Designing a minibinder against a carboxypeptidase regulatory-like domain

The target was a carboxypeptidase regulatory-like domain-containing protein from Planctomycetota.

Target sequence: MPLPLLFLTAVLGFVGCGGADRPPLGYVTGTVTMEGEPVDNLILFFKPDVGRAATAITDKKGYYRLEYTKGVAGTKLGDTTVLLEWPLGYTAPFAIPARYAGTTSQLKLEVVKGNNTFDIDLEPETEAEKKKAKSTIPLE

Starting binder sequence: SEKEIAEILLEEIEYLIKNYDFSEIFERWLKQQIKVIKKMKSPKVKRKKYAKLLLRALMVIPDEDEDQ

Here is the predicted structure of the unmutated complex.
Amino acid sequence: MPLPLLFLTAVLGFVGCGGADRPPLGYVTGTVTMEGEPVDNLILFFKPDVGRAATAITDKKGYYRLEYTKGVAGTKLGDTTVLLEWPLGYTAPFAIPARYAGTTSQLKLEVVKGNNTFDIDLEPETEAEKKKAKSTIPLE
Amino acid sequence: SEKEIAEILLEEIEYLIKNYDFSEIFERWLKQQIKVIKKMKSPKVKRKKYAKLLLRALMVIPDEDEDQ
């Protein structure tokens, strides 16, 4: 029994009588800016407390539209944590403050039925955050 | 070893790409990340990057409550 397979299947307790259909979704679009300037090439994850995350990547105008699965737009309704990340190998224009990144993200939104527009204006990393983070130098 | 773990993590990510209905944008993003990680020299760095990438992919796959 390979350990990676067992690790990947650790959550087996769900019974979904309605699981043939997706959960109700809200349609999400918006823009990402930093100090008023559009942010390009940024991936967003909208991760509900329970359920699949939806993803989007901003374009040159900072515009994004969430995709749930292939050919399906939107994300699960309810409280959602938004995580932001630069792709590897990209020379990022700024460091993403920890309050928007990964498991430390504090960016929380509520997705409702129908259309949701979330325009996200990022605040730059503070000097205190730069000193504490040690992530301001992209050494590979 | 770090190299063996990194290889296992990559195999798991590739399994997910093959077997799940990721959006086209996310699948392309994953493949791009893999391409960059493969060029890295340090097995420890590769292991860490693949581990993070796998966690991102696992966030995007359907839960059991969606797969009935």

All structures and changes in binding described here came from computational prediction, and none was measured.

1. Owing to Q33A, the predicted complex weakened. In the binder's second helix, Q33 had lain against target P87 and hydrogen-bonded to the backbone of target L88. Alanine touched L88 but could not form that bond, and the binder shifted. The amide probably helped anchor the helix to this target loop. The starting design remained the running best.

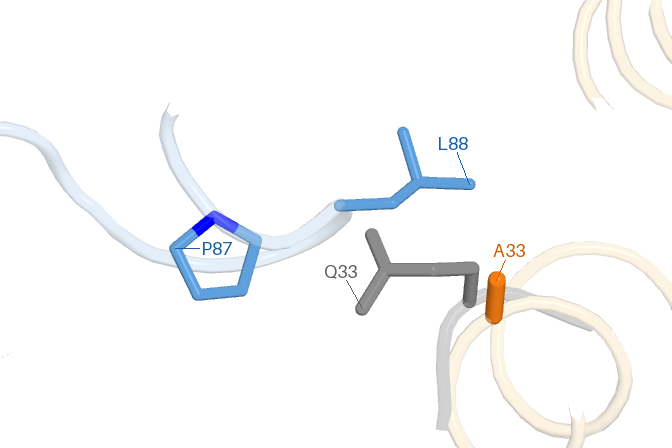
Q33A near target P87 and L88, with the old side chain gray, the new one orange and target residues blue. These views use one predicted model apiece and draw its polar contacts as dashes; a bond that most other predictions lack is treated as absent in the text.

2. All told, the K52R variant was predicted to bind more strongly. Lysine and arginine alike formed a salt bridge from the binder's third helix to target E85. Arginine's broad guanidinium group may have paired better with the carboxylate, although the contacts alone did not explain the gain. K52R was carried forward.

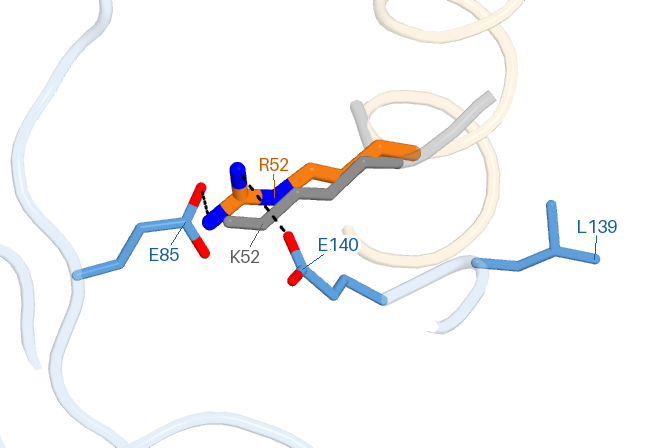
K52R with target E85, L139 and E140.

3. For L16K, the predicted consequence was no real difference in binding. Binder L16, in the first helix, had rested on target L12, whereas lysine found no lasting partner and the pose moved. That hydrophobic contact appeared dispensable, and the running best was unchanged.

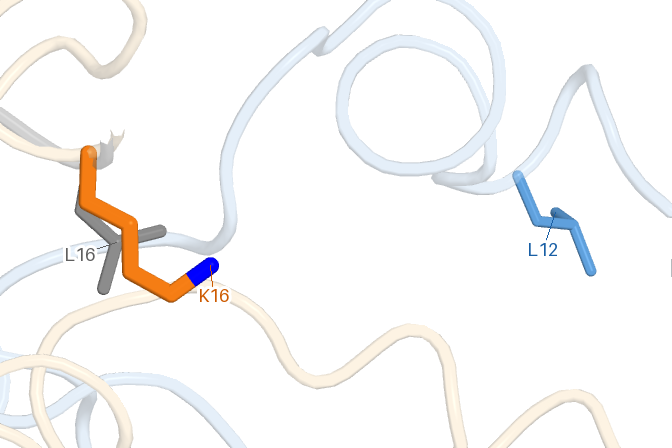
L16K beside target L12.

4. When E24D and L55P were made together, modelled binding stayed put. Early in the second helix, binder E24 had only grazed target E67 and K70; in a shifted pose, the shorter aspartate formed a salt bridge with K70. Binder position 55 had no steady contact before or after. Proline's tendency to strain a helix might have offset the new bridge, but the effects were not separated. Neither mutation was kept.

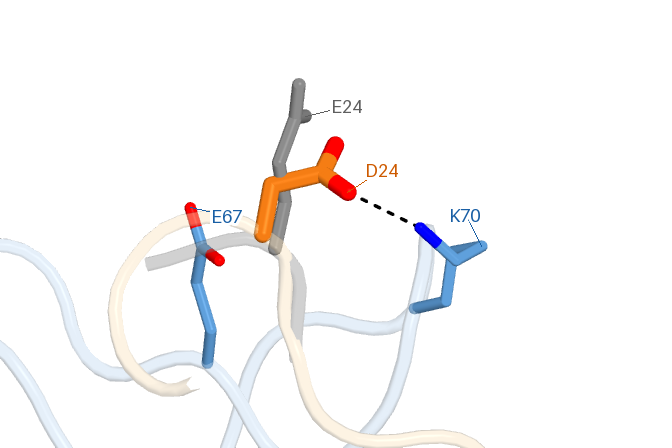
E24D with target E67 and K70.

5. With Y20E and P62Y, the binder was expected to bind much as before. In the binder's loops, glutamate gave up Y20's packing and hydrogen bond with target L12, while tyrosine exchanged P62's contact with target R52 for a backbone hydrogen bond to target K47. The backbone bond to target A53 also passed from binder M59 to V60. Losses and gains may have balanced, and the pair was set aside.

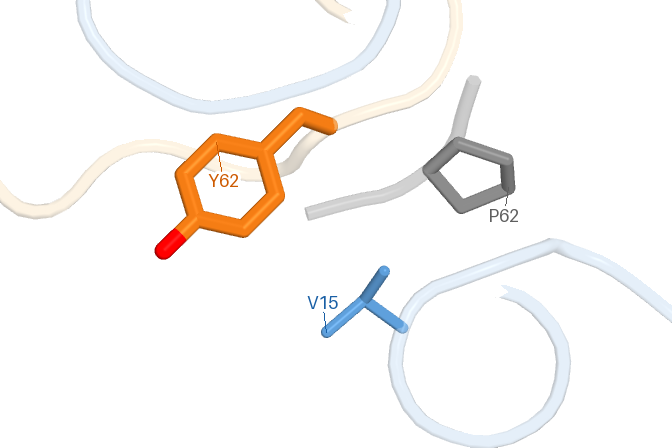
P62Y near target V15, with the old binder laid onto the new pose.

6. The prediction for W29F was that binding went down. From the second helix, binder W29 had covered I43, F45, I57 and E85 on the target's strands. Phenylalanine retained I43 and I57 and reached target P87, but lost F45 and E85. The smaller ring was apparently unable to span this largely hydrophobic surface, so tryptophan stayed.

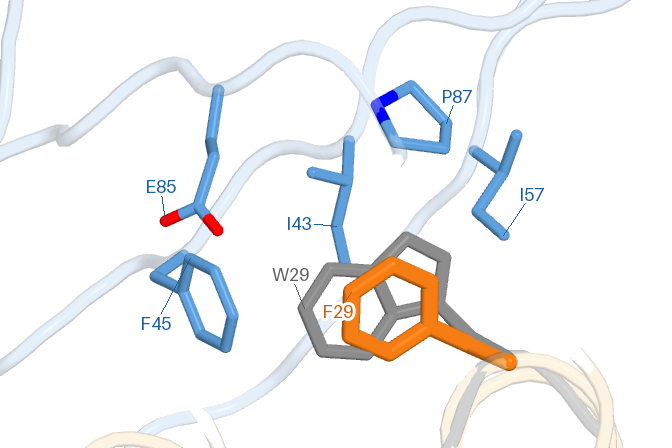
W29F among target I43, F45, I57, E85 and P87.

7. Owing to E24R and L58F together, the modelled complex weakened. Binder R24 made a backbone hydrogen bond to target E67 but brought positive charge close to target K70. In the third helix, phenylalanine lost L58's faint contact with target L8, and elsewhere binder F26 left target I43. Repulsion was a possible cause, but neither mutation could be blamed individually. Both were dropped.

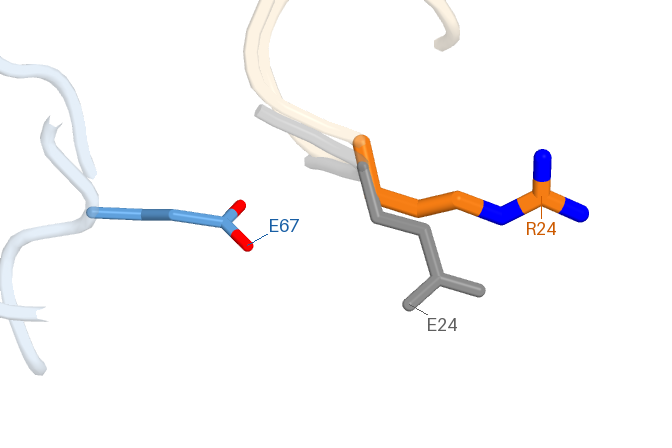
E24R beside target E67.

8. All told, the F26E variant was predicted to bind far more weakly. Binder F26, in the second helix, had nestled against target I43, F45 and T55. Glutamate gained a salt bridge to target R52 and a hydrogen bond to T55, but abandoned I43 and F45. The pose shifted, and binder W29 lost target I57 and E85. The polar bonds were evidently poor substitutes for a ring on this nonpolar patch, and F26 was retained.

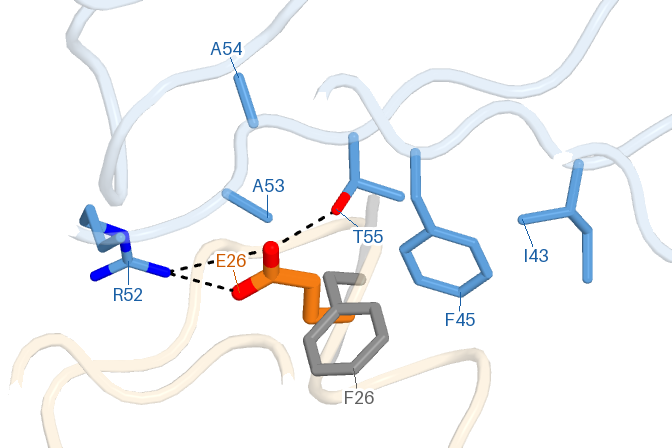
F26E with target I43, F45, R52, A53, A54 and T55.

9. For F22W, the computed consequence was a loss of binding. Binder F22, in the loop before the second helix, had only brushed target T69 and K70. With tryptophan, the main chain hydrogen-bonded to that of K70 and neighbouring residues gained bonds to target E67, but binder S23 lost target T69 and binder F26 lost target I43. Accommodating the larger ring may have cost more than the new bonds returned. It was not kept.

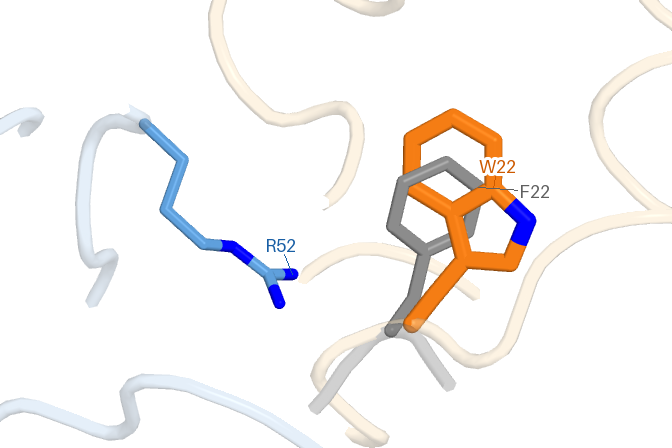
F22W near target R52.

10. When E64D was made, predicted binding held level. Binder E64, in the C-terminal tail, had scarcely reached target F14, and aspartate made no persistent contact. Shortening this peripheral side chain seemed to matter little, and the running best stood.

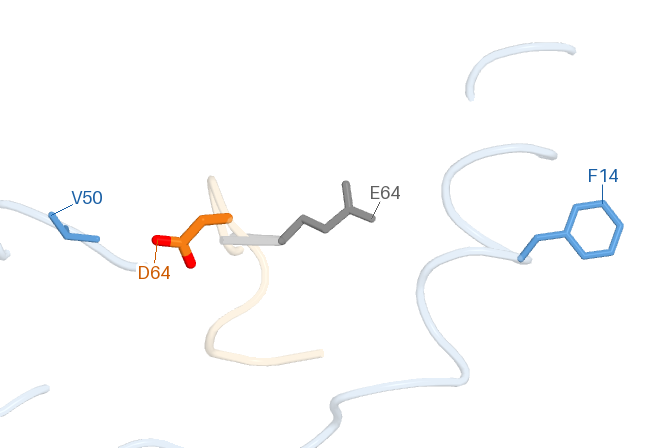
E64D near target F14 and V50.

11. With F22K and R56P, the binder was expected to bind about as avidly as before. Binder K22 formed a main-chain hydrogen bond with target K70, while proline in the third helix removed R56's packing on target F45 and its salt bridge to target E85. The pose shifted, binder F26 left target I43, and binder E24 gained bonds to target E67 and K70. These gains may have compensated, so the step did not establish that R56 was expendable. Neither mutation was adopted.

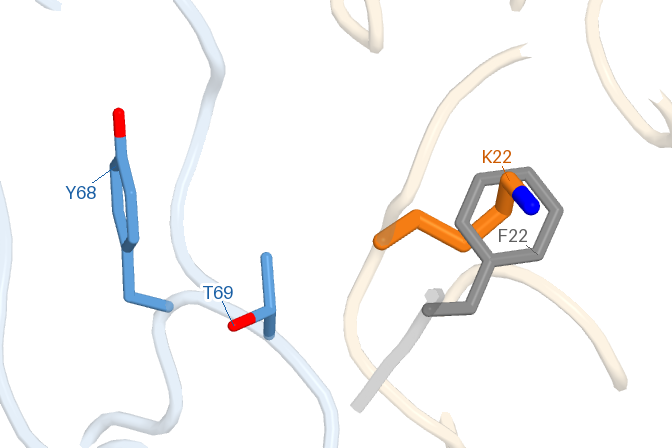
F22K near target Y68 and T69.

12. The call for E66H was that computed binding was flat. In the binder's tail, E66 had skimmed target V50 and G51, and histidine skimmed only V50 in a shifted pose. Such glancing contact probably left little for the change of charge to affect. The running best still carried only K52R.

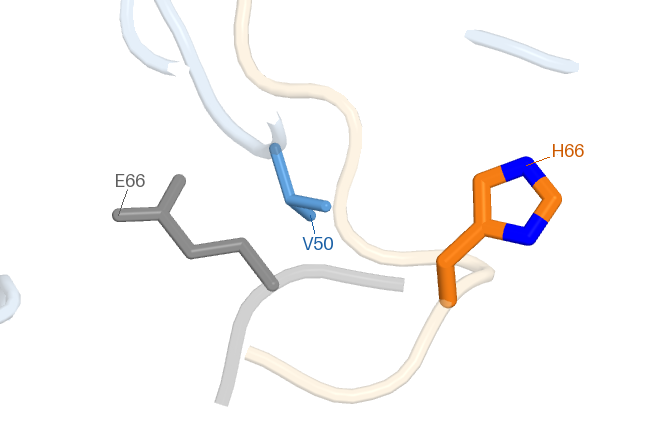
E66H beside target V50, with the old binder laid onto the new pose.

13. Owing to I25T, the predicted complex strengthened. Near the start of the second helix, binder I25 had packed against target I57 and E67. Threonine kept the I57 contact and hydrogen-bonded to E67 through both side chain and backbone, while binder S23 also gained a bond to E67. With a methyl group and a hydroxyl, threonine seemed well suited to this border between nonpolar and charged surface. I25T joined K52R in the running best.

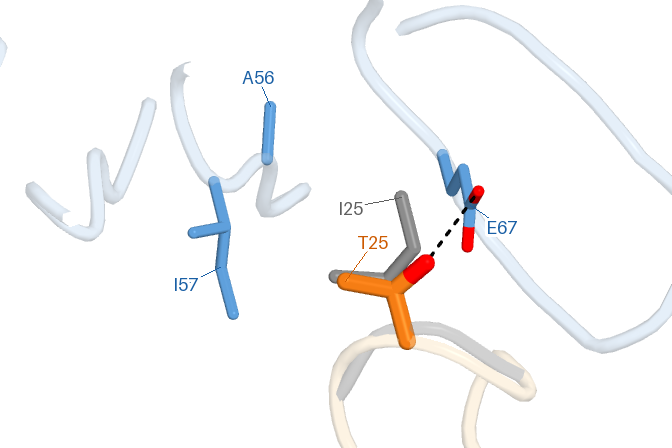
I25T with target A56, I57 and E67.

14. All told, the W29E variant was predicted to bind much more weakly. Binder E29 touched target I57 and P87 but lost the tryptophan's contacts with target I43, F45 and E85. As the pose shifted, binder F26 came off target I43 and binder V36 off target L88. Together with step 6, this suggested that the site needed a broad hydrophobic ring and was especially ill served by an acid. W29 was retained.

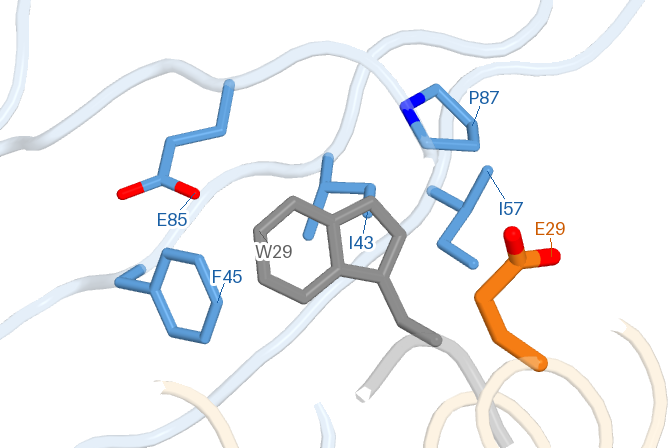
W29E among target I43, F45, I57, E85 and P87.

15. For F22D with P62R, the modelled consequence was weaker binding. Binder D22 took over from binder D21 the backbone bond to target K70, and arginine lost P62's contact with target R52. Binder E24 also came close to the like-charged target E67, and binder F26 left target I43. Either loop mutation could have been responsible, and both were discarded.

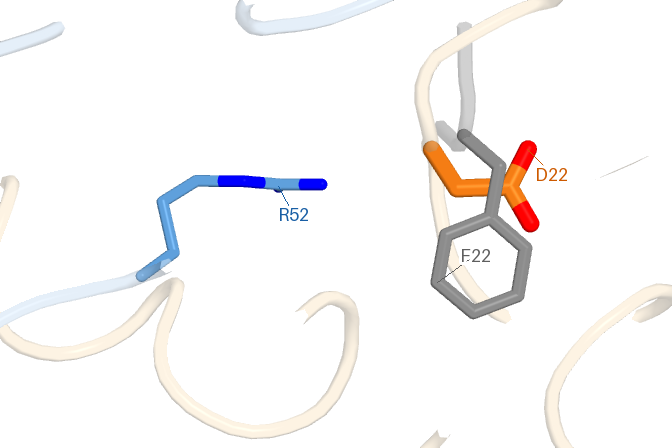
F22D near target R52.

16. When Q33L and V36F were made together, predicted binding fell sharply. In the second helix, binder L33 touched target L88 but lost glutamine's contact with target P87 and its hydrogen bond to the L88 backbone. Binder V36 had fitted against target L88 and G89, whereas phenylalanine found no stable contact. The pose shifted, breaking bonds to target E67 and K70. The missing amide echoed step 1, and the ring may have been too bulky, but their shares were unknown. Neither was kept.

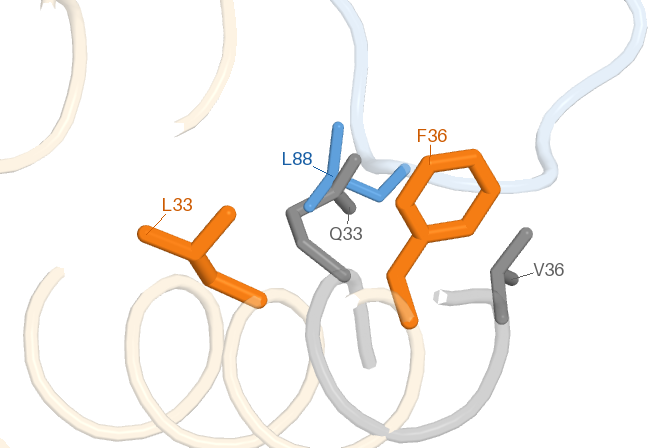
Q33L and V36F near target L88, with the old binder laid onto the new pose.

17. With V60A and D67P, the binder was expected to bind more avidly. Late in the third helix, alanine gave up V60's packing on target F45 but preserved the backbone hydrogen bond to target R52. In the tail, binder D67 had lacked a regular partner, and proline just touched target D21. Alanine might have favored the helix, or proline stiffened the tail, but the contacts did not explain the gain and neither mutation was tested alone. Both were carried forward.

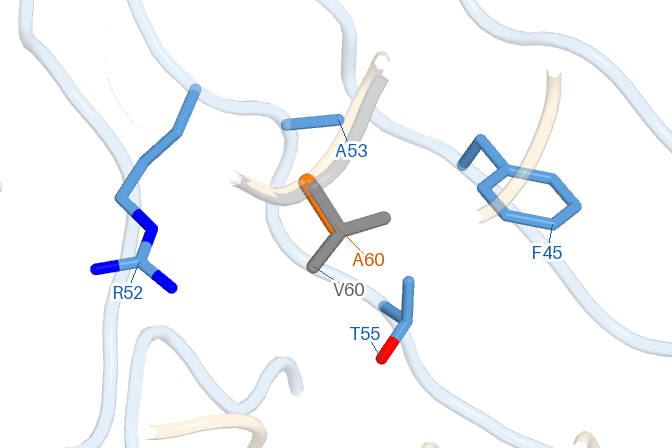
V60A with target F45, R52, A53 and T55.

18. The call for E24R with L58I was that predicted binding was essentially flat. Binder E24 now lay against target K70, whereas arginine only grazed target E67 and K70. Binder position 58 had no steady contact as leucine or isoleucine. Arginine at 24 was therefore not always costly, although both its partner mutation and the background differed from step 7. The running best was unchanged.

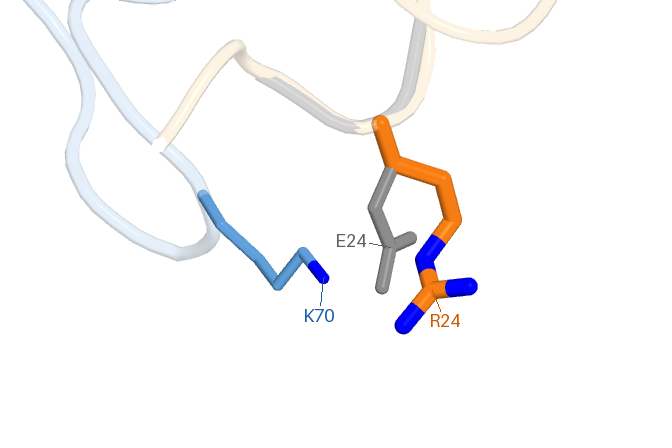
E24R beside target K70.

19. Owing to P62V, the modelled complex weakened greatly. Just after the third helix, binder P62 had rested on target R52; valine made only faint contact with target G51 and R52, and the pose shifted. Proline may have held this loop in a useful shape. Yet tyrosine had been tolerated alongside Y20E in step 5, perhaps through its alternative bond to target K47, so proline was not shown to be the only option. P62 was retained.

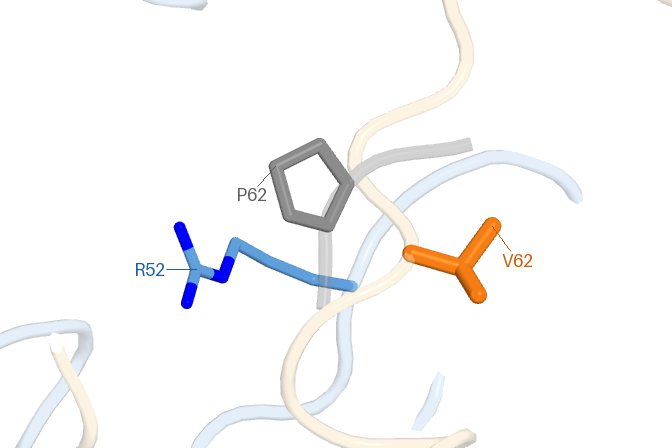
P62V beside target R52.

The best design overall was that of step 17, carrying I25T, K52R, V60A and D67P. It was predicted to bind far better than the starting design, with a confidently modelled interface.

Final binder sequence: SEKEIAEILLEEIEYLIKNYDFSETFERWLKQQIKVIKKMKSPKVKRKKYARLLLRALMAIPDEDEPQ

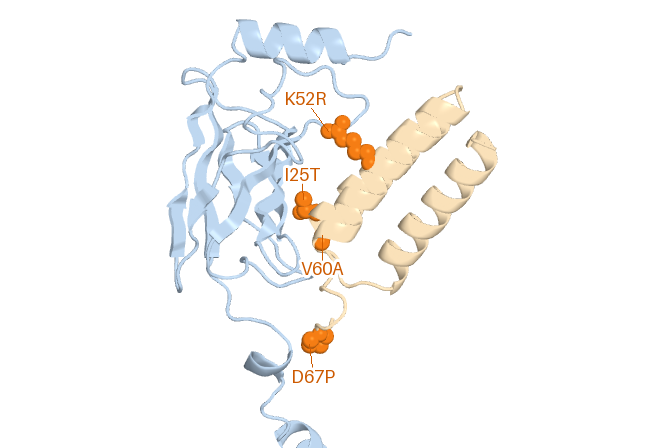
The whole final complex, with the target pale blue, the binder pale orange and the side chains that differ from the start as orange spheres.

The predictions favored a hydrophobic centre, with binder F26 and W29 covering target I43 and F45, and W29 extending to target I57. Binder M59 also lay on F45 and paired its backbone with target A53. Around this centre, they favored well-placed polar groups: threonine at binder 25, assisted by S23, for target E67; glutamine at binder 33 for the backbone of target L88; and arginine at binder 52, alongside R56, for target E85. Binder V36, I37 and K49 packed around target L88, binder D21 held the backbone of target K70, and proline at binder 62 suited target R52. Alanine at binder 60 and proline at 67 were supported only as a pair.

The predictions disfavored acids at binder 26 or 29, a smaller ring at 29, removal of the amide at 33, tryptophan at 22 and valine at 62. Peripheral binder positions 16, 64 and 66 were indifferent to the substitutions tried. New polar bonds were favored where they preserved the aromatic packing, as with I25T, and did not make up for its loss in F26E.